Designing a helical minibinder against a Pseudomonas fimbrial protein

This site on a Pseudomonas fimbrial protein poses a mixed chemical problem. Its strands and loops expose a few hydrophobic side chains among serines, threonines and mostly acidic charged residues, so a binder must cover the former without stranding the latter. All structures and changes in binding here are predicted, not measured.

Target sequence: MKTILSSALFSVGVMTAGIASASDGTVNFVGSVIGESCNIDISQGQAVNGTGPNGLVTLPTLGISALPGEGSKAGSTSFLLLLSDCMPGATVRPFFESSNVNPSSGYLLNTVSTTNGGSSGVELEILNVDNESIDLRTNPESVNFFRDITDSGSTVFEYYVQYSAGANPTSGAVSSALTYTLQYR

Starting binder sequence: MKTVEELAKEYGVEINPNMTPKQIYILYAYLLQRFLETTDDPKERKDIRAQIKKAAKEVKKLKKEEQ

At the start, the binder's second helix lays I26 and Y30 over the target's hydrophobic patch of L80, L82 and V156. Its third helix runs from the target's T150–S152 loop to D41 and D85.

Mutant 1. After K22R and N49's introduction by R49N, the binder is predicted to hold the target more tightly than the starting design does. On the second helix, K22 has no steady partner, whereas R22 hydrogen-bonds to the target's N54 and I42 backbone. On the third, N49 trades arginine's salt bridge with target D151 for hydrogen bonds to T150 and the S152 backbone. Binder L36 also gains contact with T150. Both substitutions are kept, though their separate effects are unresolved here.

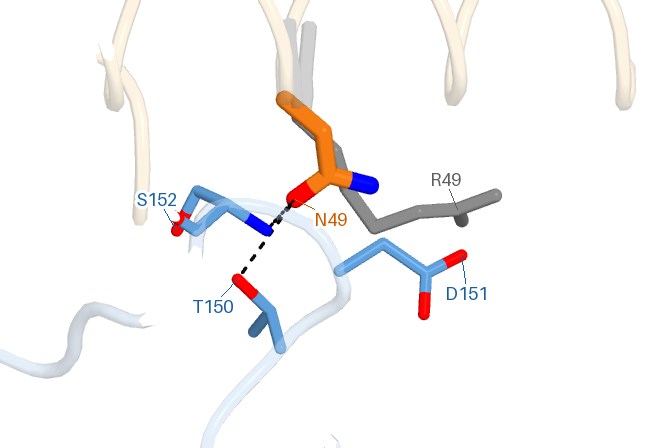
R49N beside target T150, D151 and S152, with the old side chain gray, the new one orange and target residues blue. Throughout, dashed lines are the polar contacts of just the one model drawn; the description keeps to bonds found in a majority of the models.

Mutant 2. Against the best design so far, L36F wins on predicted affinity. Both side chains pack from the second helix onto target T150, and the broader ring probably covers it better. Binder N49 loses contact with target D151. F36 is carried forward.

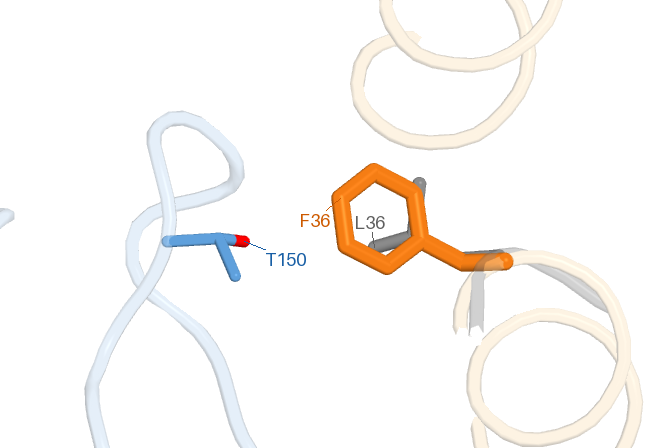
L36F beside target T150.

Mutant 3. With N18T, the modelled complex seems just as tightly bound. This binder loop position only grazes target T51, and threonine adds a faint touch on the target's N49. Binder R22 loses a salt bridge it makes with target D41 in the best design so far, at no evident cost. N18 stays.

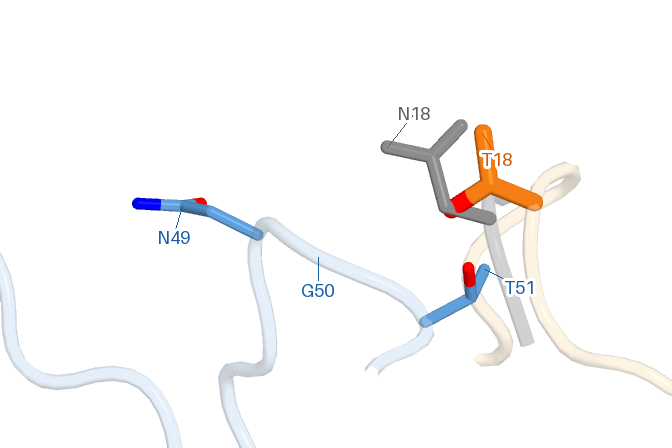
N18T near target N49, G50 and T51.

Mutant 4. Here K53F and V59I, both on the third helix, are examined. Predicted binding is greatly diminished. The binder docks differently: F53 lacks lysine's contact with target S152, and residue 59 leaves target D41 and L82 for S152. Either larger hydrophobic group may disturb the fit, and neither is kept.

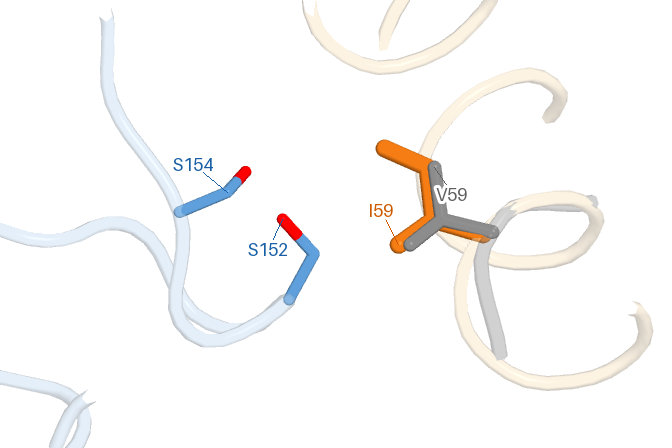
V59I near target S152 and S154, with the old binder laid onto the new pose.

Mutant 5. After Q23I and I52A, the binder is expected to grip far more loosely than the best design so far. In a different pose, I23 packs on target D41 and L82, away from the S43 and Q44 that glutamine brushes. Alanine keeps little of I52's packing on target S152, which may remove a support for the third helix. Both are dropped.

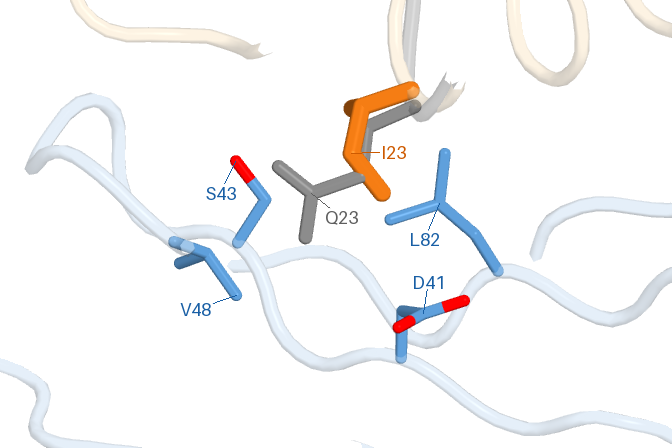
Q23I near target D41, S43, V48 and L82, with the old binder laid onto the new pose.

Mutant 6. Against the best design so far, R22N with N49Q loses on predicted affinity. N22 gives up arginine's salt bridge to target D41 and hydrogen bond to N54. Q49, one methylene longer than asparagine, rests on target D151 and S152 but misses the T150 hydrogen bond. Either loss could matter, and the pair is discarded.

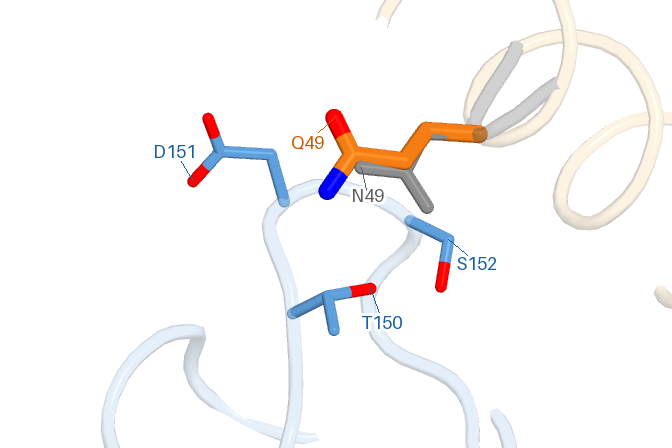
N49Q beside target T150, D151 and S152.

Mutant 7. With E37R, the modelled complex seems far more loosely bound. E37, on the second helix, forms a salt bridge with target R147, whereas R37 finds no steady partner and the pose changes. Replacing an attraction with like charges is the likely cause, so E37 stays.

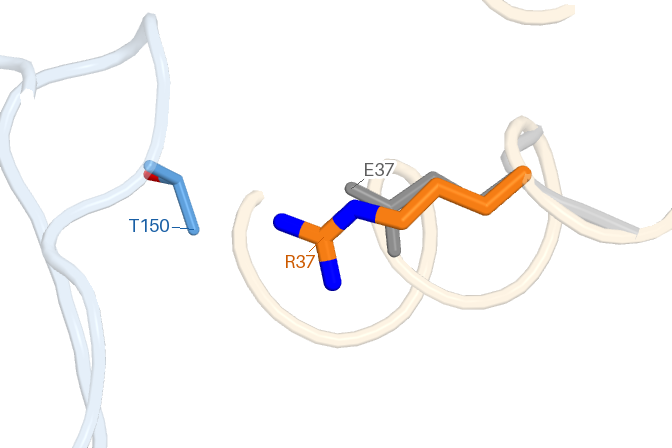
E37R near target T150, with the old binder laid onto the new pose.

Mutant 8. Here K63N is examined. Predicted binding is essentially unaffected. Late in the third helix, a hydrogen bond replaces the salt bridge to target D41, while binder R22 regains its bond to the target's I42 backbone. A neutral polar group appears sufficient, but K63 is retained.

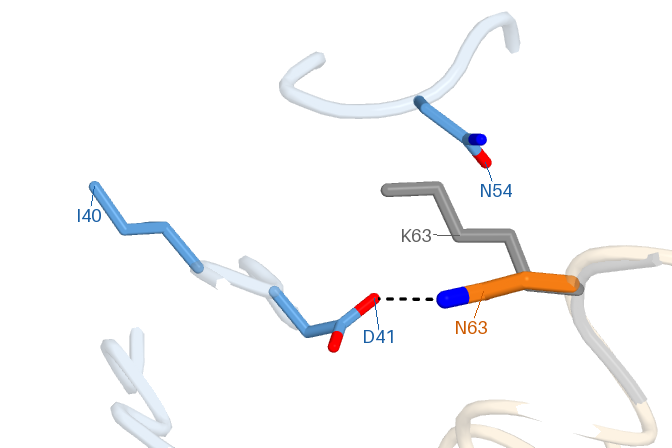
K63N near target I40, D41 and N54.

Mutant 9. After R22A and Q23W, the binder is predicted to hold on more tightly than the best design so far. Alanine abandons arginine's links to target D41 and N54, but tryptophan packs on target S43 and Q44, which glutamine only skims. The pose shifts: binder I26 reaches D41, and K63 exchanges its salt bridge for packing on D41 and a hydrogen bond to the target's I42 backbone. The added packing plausibly outweighs the lost charge pairs. Both substitutions are carried forward.

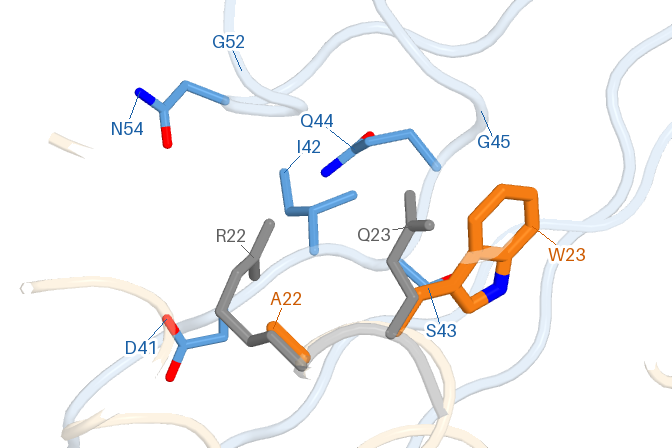
Q23W and R22A near target D41 to G45, G52 and N54.

Mutant 10. Against the best design so far, N49I with A56L loses heavily on predicted affinity. No reliable pose emerges, so the new contacts are unknown. Isoleucine cannot make asparagine's hydrogen bond to target T150, and leucine may crowd the spot where A56 sits lightly against target L82, S84 and S154. Neither is adopted.

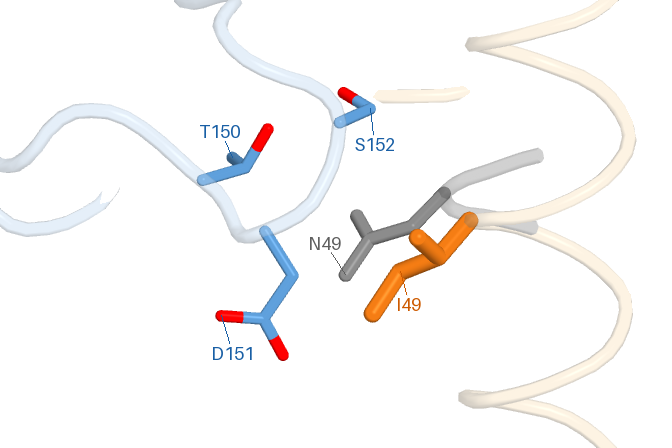
N49I near target T150, D151 and S152.

Mutant 11. With N49I and V59Y, the complex is predicted to be far more loosely bound. Its placement is again uncertain. Besides the loss of the binder's amide at 49, tyrosine may be too large for valine's seat on target D41 and L82. Both are rejected.

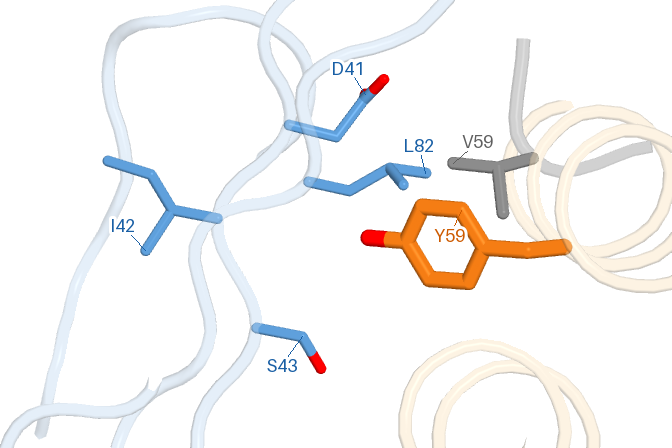
V59Y near target D41, I42, S43 and L82.

Mutant 12. Here I26E and N49A are examined. Computed binding is greatly diminished, and the model cannot settle on a pose. Glutamate would put a negative charge against target L80, L82 and the acidic D41, all of which I26 covers. Alanine also removes the hydrogen bond to target T150, so the cause cannot be apportioned. Neither is kept.

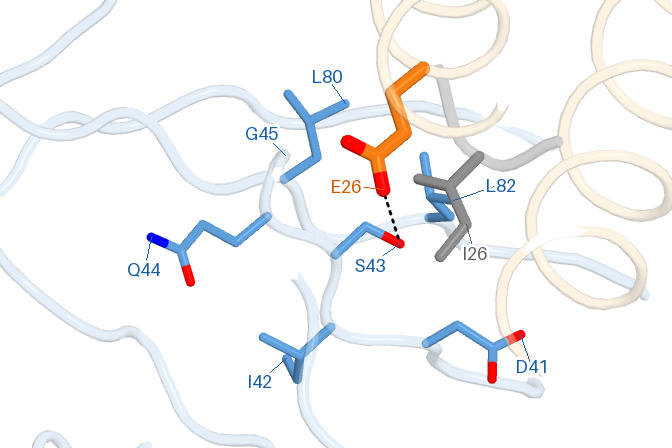
I26E near target D41 to G45, L80 and L82.

Mutant 13. After N49R alone, the binder is expected to hold on far more loosely than the best design so far. The restored arginine packs on target T150 and D151 without recovering its original salt bridge, and asparagine's T150 hydrogen bond and S152 contact disappear. This isolates position 49 and suggests that the loop prefers a short amide. N49 stays.

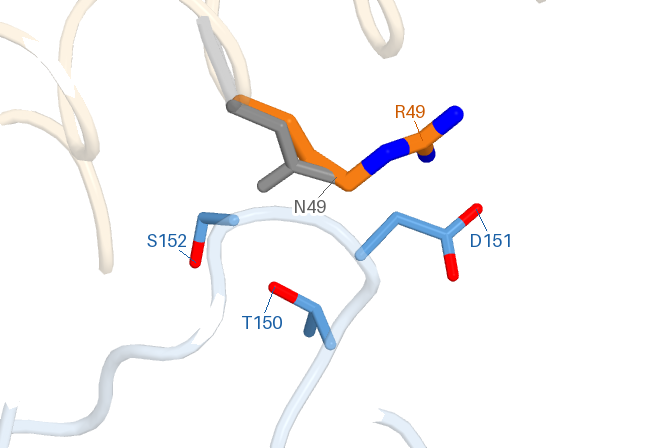
N49R beside target T150, D151 and S152.

Mutant 14. Against the best design so far, E37G with I52Q loses by a wide margin on predicted affinity, and yields no trustworthy pose. Glycine removes the charge that pairs with target R147 and may loosen the helix. Glutamine makes polar a side chain that packs on target S152. Either could be responsible, and both are dropped.

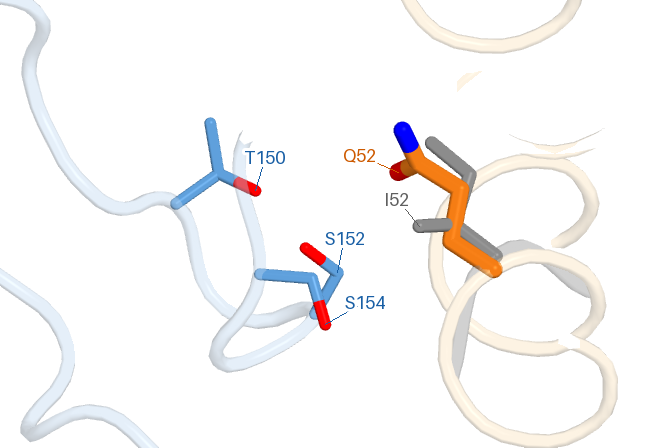
I52Q near target T150, S152 and S154, with the mutant laid onto the earlier design's pose.

Mutant 15. With L27F and F36Y, both on the second helix, the modelled complex seems far more loosely bound. Residue 27 still packs on target L80 and residue 36 on T150, and binder K63 even regains its salt bridge to target D41. The contacts do not explain the decline. L27 and F36 remain.

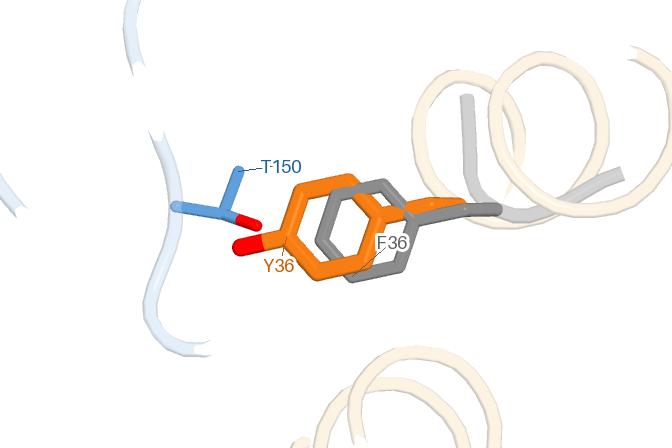
F36Y beside target T150.

Mutant 16. Here W23Q is examined. Predicted binding is diminished. The pose shifts, and glutamine merely brushes the target's S43, V48, N49 and T51, where tryptophan packs on S43 and Q44. Because binder A22 is unchanged, this points to a contribution from the indole itself. W23 stays.

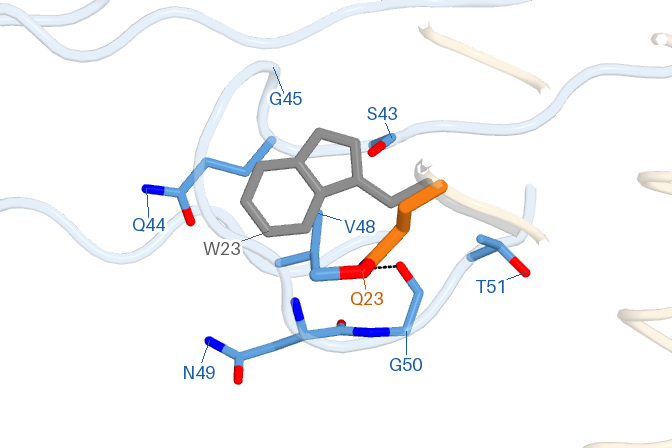
W23Q near target S43 to G45 and V48 to T51.

The best design overall is mutant 9, which carries K22A, Q23W, L36F and R49N. It is predicted to bind far better than the start, with a confidently modelled interface.

Final binder sequence: MKTVEELAKEYGVEINPNMTPAWIYILYAYLLQRFFETTDDPKERKDINAQIKKAAKEVKKLKKEEQ

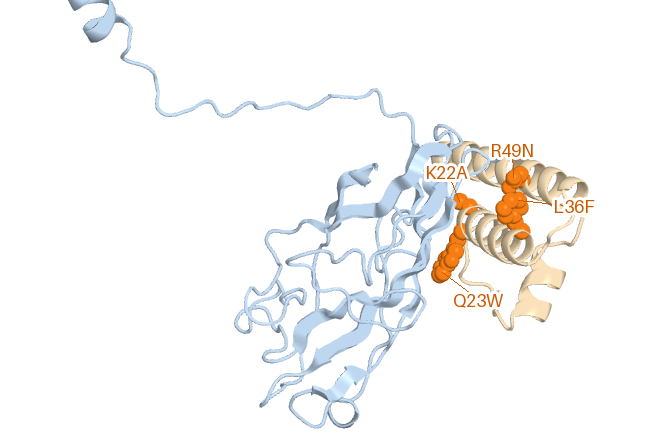
The final complex, with the target pale blue, the binder pale orange and side chains that differ from the start as orange spheres.

The predictions favor a binder that covers the target's hydrophobic patch with I26, L27, Y30 and V59, and lays aromatic rings on its polar edges: W23 on target S43 and Q44, and F36 on T150. They also favor a short amide at binder position 49 for the T150–S152 loop, and an acid at 37 opposite target R147.

The final model also has binder Y30 hydrogen-bonding to target E158, Q33 to T155 and the V156 backbone, and K60 pairing with D85, though none of these positions is varied. Binder I52 and K53 pack on target S152. Salt bridges to target D41 appear dispensable.

The clearest predicted penalties come from arginine at binder position 37 or 49. Charge at 26, more bulk at 27, 53, 56 or 59, tyrosine at 36, and a smaller or polar residue at 52 also look unfavorable, but each is tested only alongside another substitution.